Q: How can a nanobody grip a surface that mixes oily and aromatic side chains, which favor burial, with charged ones that need water or a polar partner? That is the problem at this site on the chemotaxis protein CheW from Ramlibacter.

Target: MTESDLLATMDDAPPDAADGSAPFTAPARLLEYRRGGFVAFAPHTTMALLEEPPVTPVPGAPYYCVGLIPWQDGHVPLLDLNTLLQACPPSEPAPLGHALVLAWQAAPGAPLEYGAVCARSLVQMIEVSDGQACDLPSDSDLWPWIAIACFEHGGRAVPVVDTARLFAELRR

Starting nanobody: QVQLQESGGGLVQPGGSLRLSCAASGTIVAEALMGWYRQAPGKERELVASINSGGFTRYAESVEGRFTISRDNVKNTLYLQMNSLKPEDTAMYYCRDLIENSWGQGTQVTVSS

Modelled complex:
């Protein structure tokens, strides 16, 4: 409950008035998906950060799905992006961590659907400008299929993940 | 479980063409993210073409305009049409289901001048 309040107090709304007032920047929600590796999400897709939620494993789920976590009146799938991007099951138990609940739509006008991704640390909001644009990392062939952009931050490439691509186009 | 079997490789002269096939079972090619990889001797394996469930394709810069990835949903088969072949295209070619992380055994393509 209190974890959802943390994200609810963050400013998720993009600025509406941007014509010529300030350098063009946009907020991004930064998530550590592996030690030293980061992705970003548009703030309006981020719903809640759950601290160490209980996970119910699901037999037959994709190898990158950790299980189901409770959220609101139901459950949502929890995905491990590191496992997905390396395309193999990890050899050790997943580290204890957080889950970032994300919203997506299968198509414009479709109902919102929800899922979650593992976060190794607390999620932070940063400001990103077009001057930070960079190429996607080459360490996974999946980046072009789940990311819509990439920016340089802290000497690292940070892909901006599209939640519909992640949850709809990888789900069967 | 996913099984992938490549065929259609062979020896071809520079400038020639080949079409590779990848017959799939245990996955539906039309609903998957599928790709062709190649590995030349002493080189790392590289992705050369991919196609997603929506039919969108991506190509490595070195093959764009010469190679075409496609699929036959009735036969559940992935294809790679390779035109204007060059000696540097010589490699073992592999079919992959990128999400399931399933690989075929490969088919050899040799472009010899």
């Amino acid at each position: 409950m209190t974890e959802s309040d943390l994200l609810a107090t963050m400013d998720d709304a993009p600025p509406d008035a941007a014509d010529g007032s300030a350098p063009f920047t946009a907020p991004a929600r930064l998530l550590e998906y592996r030690r030293g590796g980061f992705v970003a999400f548009a703030p309006h897709t981020t719903m809640a950060l759950l601290e160490e939620p209980p996970v119910t494993p699901v037999p037959g789920a994709p190898y990158y799905c950790v299980g189901l976590i409770p959220w609101q009146d139901g459950h949502v799938p929890l995905l491990d992006l590191n496992t997905l991007l390396q395309a193999c099951p990890p050899s050790e138990p997943a580290p204890l961590g957080h889950a970032l609940v994300l919203a997506w739509q299968a198509a414009p006008g479709a109902p919102l659907e929800y899922g979650a991704v593992c976060a190794r640390s607390l999620v932070q909001m940063i400001e990103v400008s077009d001057g930070q644009a960079c190429d996607l990392p080459s360490d996974s062939d999946l980046w072009p299929w789940i990311a819509i952009a990439c920016f340089e931050h802290g000497g690292r490439a940070v892909p901006v993940v599209d939640t519909a691509r992640l949850f709809a186009e990888l789900r069967r | 479980q996913v099984q992938l079997q490549e065929s259609g490789g062979g020896l071809v002269q520079p400038g020639g063409s080949l079409r590779l096939s990848c017959a799939a079972s245990g996955t539906i090619v039309a609903e998957a993210l599928m790709g062709w990889y190649r590995q030349a001797p002493g080189k790392e394996r590289e992705l050369v073409a991919s196609i997603n469930s929506g039919g969108f394709t991506r190509y490595a810069e070195s093959v764009e305009g010469r190679f075409t990835i496609s699929r036959d949903n009735v036969k559940n088969t992935l294809y790679l049409q390779m035109n204007s072949l060059k000696p540097e295209d010589t490699a073992m070619y592999y079919c992959r289901d990128l999400i399931e992380n399933s690989w075929g055994q490969g088919t050899q393509v040799t472009v010899s001048s």

A: In the starting model, binder Leu33 lies against target Trp145, binder Arg96 pairs with target Asp141, and binder Ile99 sits among target Tyr64, Leu142 and Leu170. All structures and outcomes here are computed, not measured. Numbering runs sequentially along each chain, without an antibody scheme. Each mutant is built on and compared with the baseline, the best binder so far.

Q: What happens with Thr27 to Lys, Leu33 to Lys and Glu100 to Tyr?

A: The mutant ranks far worse, with no reliable binding arrangement. Thr27 in CDR1 normally hydrogen-bonds to target Arg172. A charge replacing Leu33 may suit CheW's Trp145 poorly, but the swaps cannot be separated.

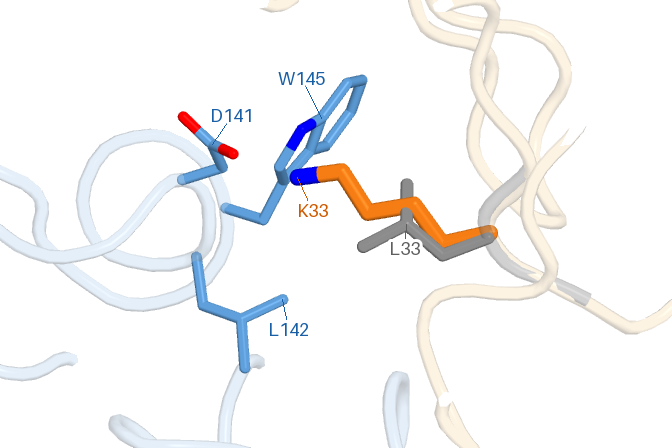
Leu33 to Lys on the baseline pose near target Trp145, with the old side chain gray, the new orange and target residues blue. The close-ups each come from a single predicted structure, whose polar contacts are dashed; the text goes by what most predictions agree on, which may be fewer bonds.

Q: And Arg96 to Phe with Asp97 to Ala, in CDR3?

A: Predicted binding is much weaker, and the pose is uncertain. Asp97 only grazes target Arg172, so the likelier cost is Arg96's salt bridge to target Asp141, which phenylalanine cannot form.

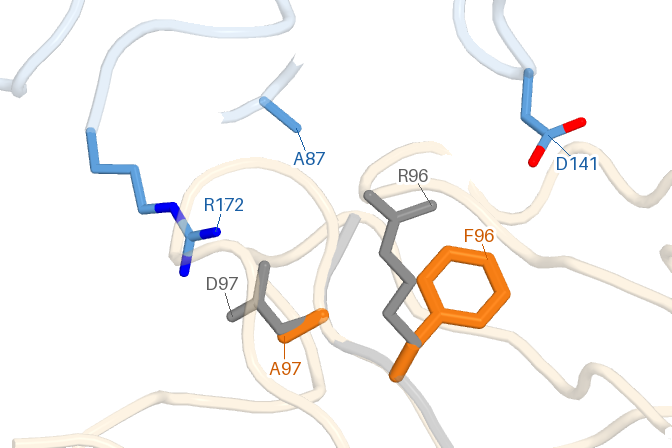
Arg96 to Phe and Asp97 to Ala on the baseline pose, with target Asp141 and Arg172.

Q: What about Ile99 to Leu and Glu100 to Trp?

A: This comes out behind. Trp100 gains contact with target Tyr63, but Leu99 keeps only target Leu142, losing CheW's Tyr64, Leu170 and a backbone hydrogen bond to Tyr63. Shape may matter here as well as oiliness.

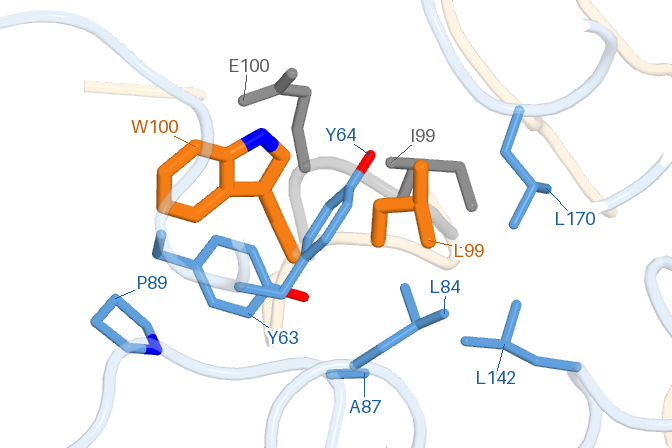
Ile99 to Leu and Glu100 to Trp, with target Tyr63, Tyr64, Leu142 and Leu170.

Q: Arg58 to Leu with Leu98 to Trp?

A: It ranks far worse. In the baseline, Arg58 rests against target Pro144 and Trp145, and Leu98 against target Leu142. Tryptophan might crowd that spot, but there is no dependable pose to check.

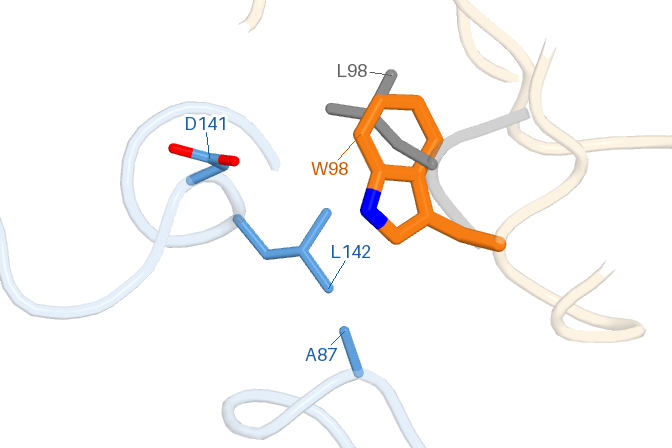
Leu98 to Trp, with target Asp141 and Leu142.

Q: How do Leu33 to Ala and Asn52 to Arg fare?

A: They are predicted to be strongly deleterious. Both original residues touch target Trp145, so shrinking one and enlarging the other may spoil the fit around its ring. The mutant's placement is unresolved.

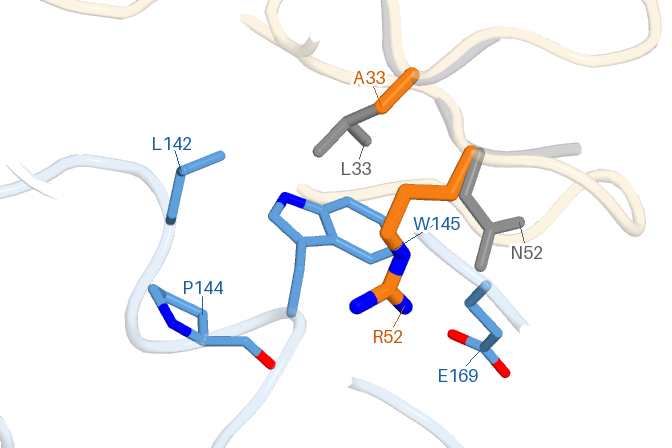
Leu33 to Ala and Asn52 to Arg on the baseline pose, with target Trp145 and Glu169.

Q: Ile28 to Tyr, Thr57 to Asn and Leu98 to Ile?

A: Predicted binding is weaker. Position 28 loses a faint touch on target Arg172, while 57 still skims target Trp145 and 98 still meets target Leu142. These small differences leave the result unexplained.

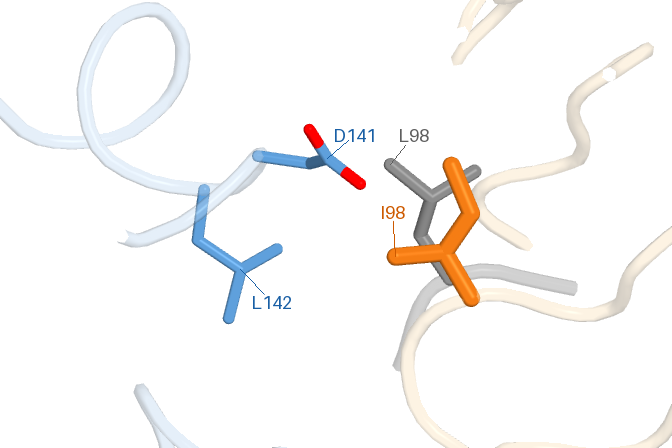
Leu98 to Ile, with target Asp141 and Leu142.

Q: What of Thr27 to Asn with Asp97 to Tyr?

A: The pair falls far behind in the prediction. Both original residues lie by target Arg172, Thr27 hydrogen-bonding to it, but without a trustworthy pose the cause is unclear.

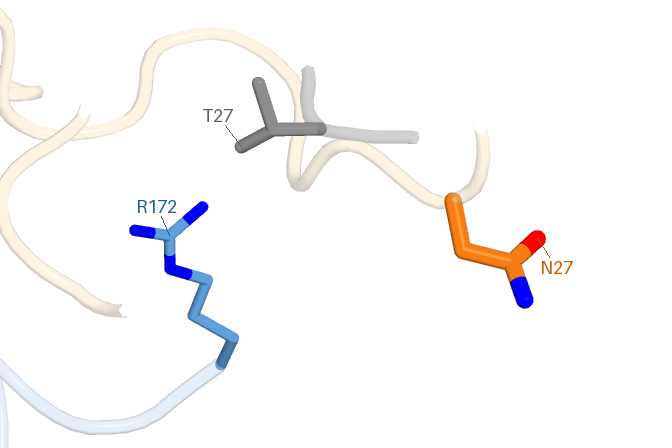
Thr27 to Asn on the baseline pose, with target Arg172.

Q: Ala32 to Pro, Arg58 to Gln and Asp97 to Asn?

A: This ranks better and becomes the baseline. Positions 32 and 97 stop brushing target Arg172, and Gln58 keeps target Trp145 but loses Pro144. Elsewhere, binder Ser53 gains backbone and side-chain hydrogen bonds to target Glu169, which binder Ile99 now touches too. These indirect gains may explain the result, though no single swap can be credited.

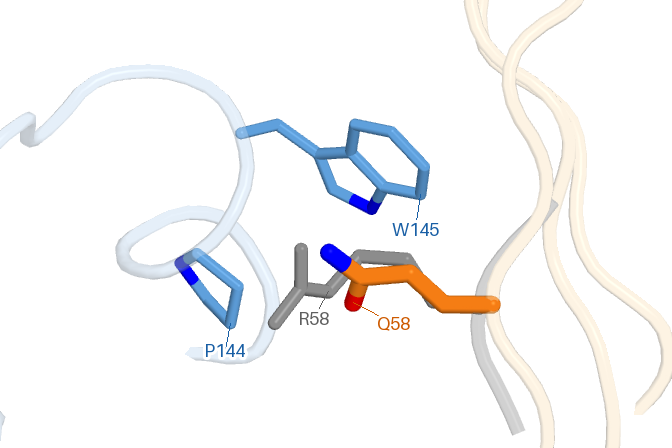
Arg58 to Gln, with target Pro144 and Trp145.

Q: And Ser53 to Asn with Glu100 to Asp?

A: The mutant is predicted to bind much more weakly and has no settled pose. Glu100 only skims target Tyr63, so suspicion falls on Ser53, whose small hydroxyl seems well suited to the carboxylate of target Glu169.

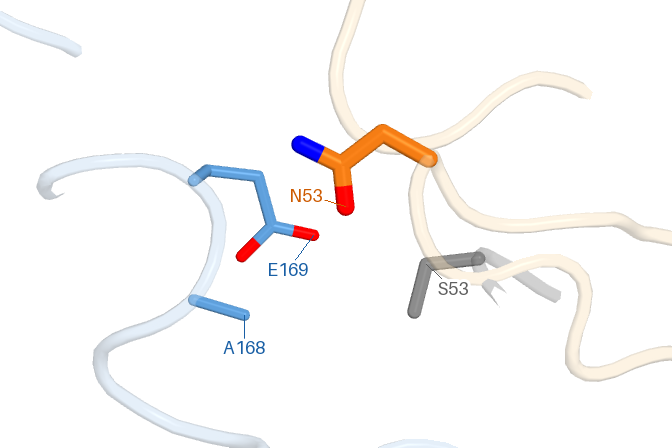
Ser53 to Asn, with target Ala168 and Glu169.

Q: Phe56 to Ile with Gln58 to Arg, in CDR2?

A: They come out ahead, and both carry forward. Ile56 lies against target Trp145 as phenylalanine does, while the restored Arg58 spans target Pro144 and Trp145 again. Its longer reach may help, but neither swap is isolated.

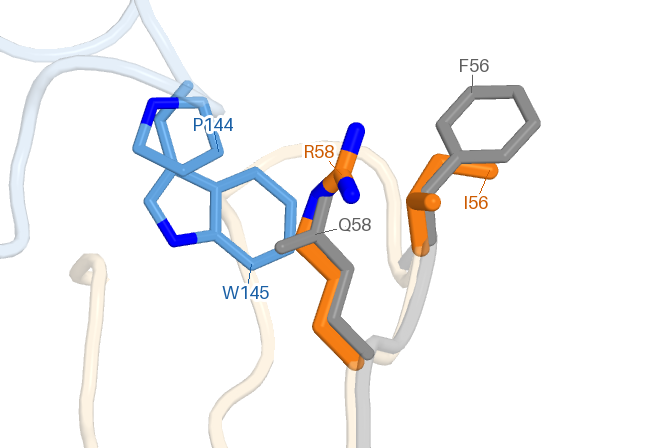
Phe56 to Ile and Gln58 to Arg, with target Pro144 and Trp145.

Q: What about Leu33 to Tyr, Ile99 to Val and Glu100 to Val?

A: That ranks far worse. Tyr33 adds target Leu142 and Glu169, and Val100 meets target Tyr63, but the shorter Val99 loses CheW's Tyr64, Leu142, Glu169 and Leu170. The nanobody shifts, breaking its Arg96 salt bridge and its Asn101 hydrogen bond to target Ala87. The losses apparently outweigh the gains.

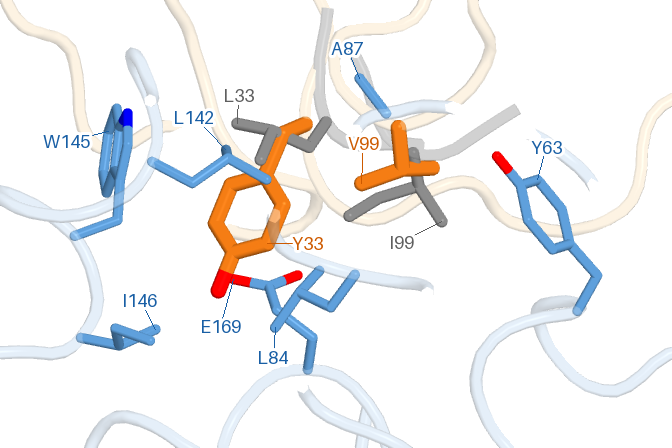
Leu33 to Tyr and Ile99 to Val, with the old binder overlaid on the new pose near target Leu142 and Trp145.

Q: Val29 to Asp, Ile56 to Lys and Ile99 to Met?

A: Predicted binding is far weaker. Lys56 forms a salt bridge with target Glu169, but binder Asn52 and Ser53 lose their hydrogen bonds to it. Binder Lys56 and Arg58 also sit near target Arg165, which may repel them. Asp29 loses target Arg172, and Met99 retains only target Tyr64 and the backbone bond to Tyr63.

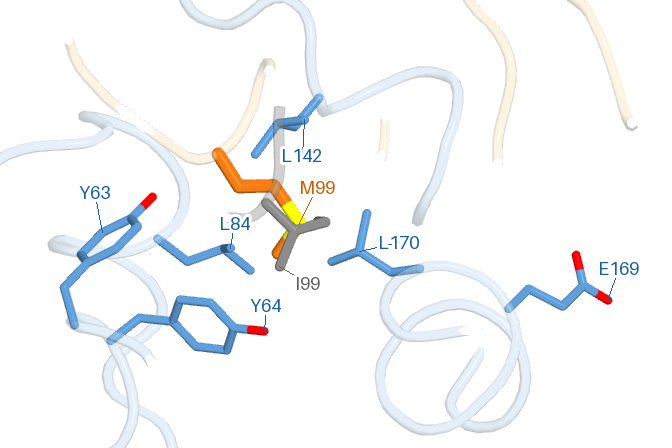
Ile99 to Met, with target Tyr63, Tyr64, Leu142 and Leu170.

Q: How about Leu33 to Ile with Ser53 to Phe?

A: It finishes far behind in the prediction. Ile33 still touches target Trp145, but Phe53 has no hydroxyl and makes no lasting contact. Losing the hydrogen bonds to target Glu169 is a plausible cause.

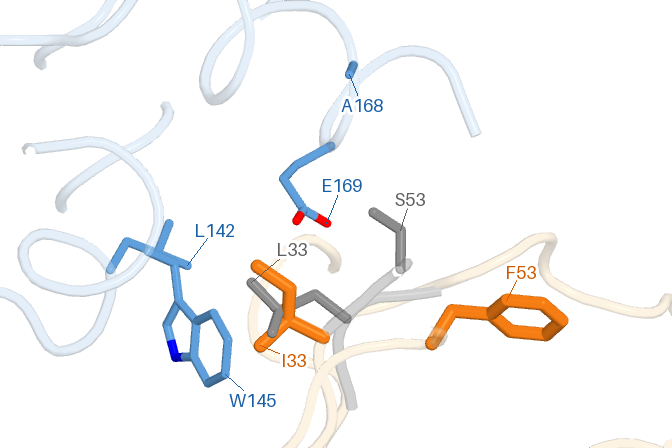
Leu33 to Ile and Ser53 to Phe, with target Trp145 and Glu169.

Q: Ser53 to Arg with Leu98 to Phe?

A: These are predicted to be strongly deleterious. Arg53 trades target Glu169 for hydrogen bonds to CheW's backbone at Ala168, Arg171 and Arg172, approaching Arg171's like charge. Phe98 keeps target Leu142, but the binder loses its Arg96 salt bridge and the hydrogen bonds from Asn52 and Ile99. The new bonds seem poor compensation.

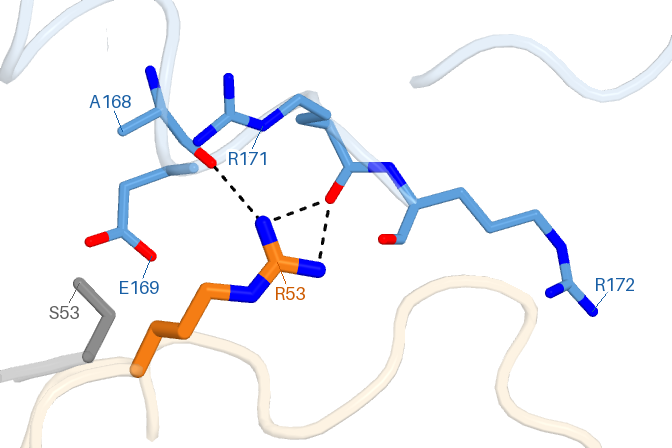
Ser53 to Arg, with target Ala168, Glu169, Arg171 and Arg172.

Q: What does Pro32 to Lys do?

A: The mutant is predicted to bind more tightly and becomes the baseline. Proline makes no consistent contact, and lysine only brushes target Arg171 and Arg172, both positive like itself, so contacts do not explain the gain. Removing proline might relax CDR1.

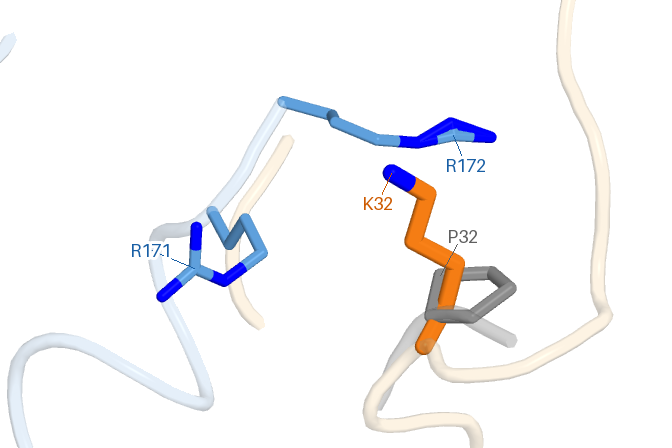
Pro32 to Lys, with target Arg171 and Arg172.

Q: Arg58 to Tyr with Ile99 to Met?

A: This ranks far worse, with no credible pose. Flexible methionine may fit around target Leu142 and Leu170 less well than branched isoleucine, though replacing Arg58 beside target Pro144 and Trp145 could also contribute.

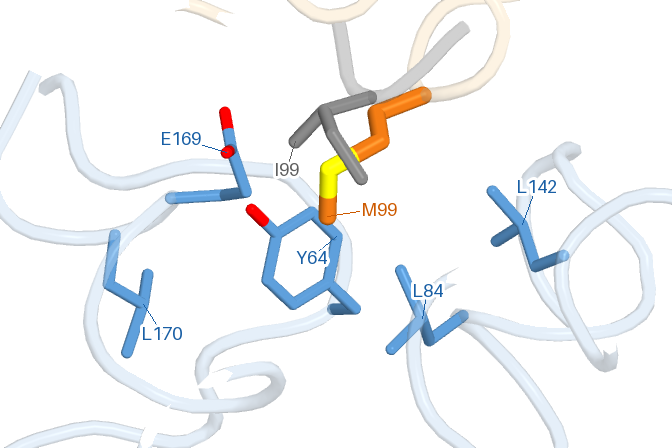
Ile99 to Met, with target Tyr64, Leu142 and Leu170.

Q: And Ile28 to Asn?

A: It is predicted to be neutral, so the baseline keeps Ile28. Neither side chain holds a contact with CheW, which may be why polarity matters little here.

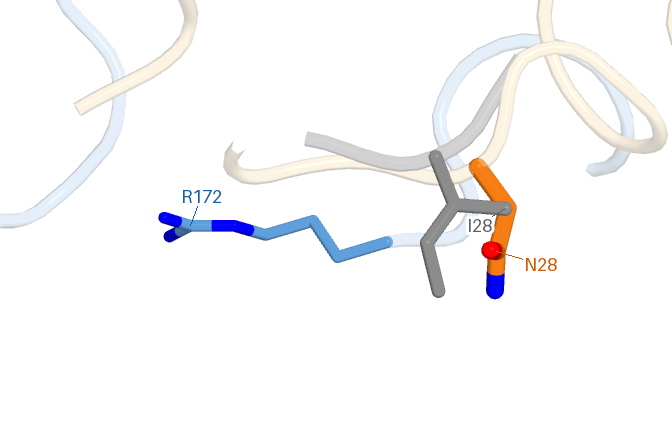
Ile28 to Asn, with target Arg172.

Q: Which design ranks best overall?

A: The one carrying Ala32 to Lys, Phe56 to Ile and Asp97 to Asn relative to the start. It ranks far better than the starting nanobody, and its interface is modelled with confidence.

Final nanobody: QVQLQESGGGLVQPGGSLRLSCAASGTIVAEKLMGWYRQAPGKERELVASINSGGITRYAESVEGRFTISRDNVKNTLYLQMNSLKPEDTAMYYCRNLIENSWGQGTQVTVSS

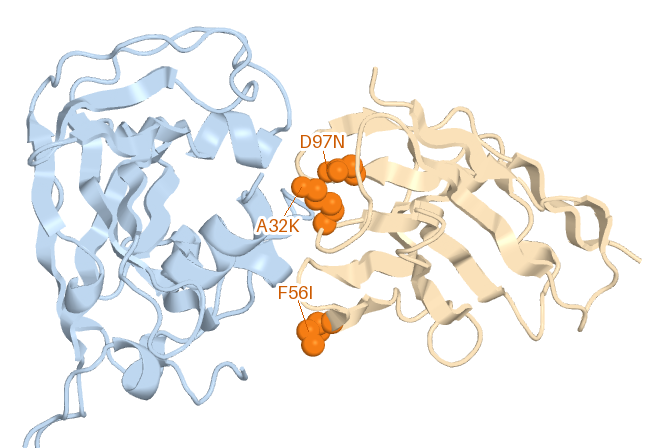
The final complex, with CheW pale blue, the nanobody pale orange and side chains that differ from the start as orange spheres.

Q: What does this target want from a binder?

A: The predictions favor surrounding target Trp145 with the binder's aliphatic Leu33 and Ile56, small polar Ser50 and Asn52, and long Arg58. CheW's acids take polar partners: binder Arg96 and Tyr37 for Asp141, and binder Asn52 and Ser53 for Glu169. In CDR3, the favored arrangement puts Leu98 against target Leu142, branched Ile99 among target Tyr64, Leu142 and Leu170, and Asn101 bonded to the backbone of target Ala87.

They disfavor mutants that enlarge binder Ser53, remove Arg96's charge, or replace Leu33 or Ile99, even with similar side chains. Those swaps all come alongside others, so each one's individual cost remains an inference.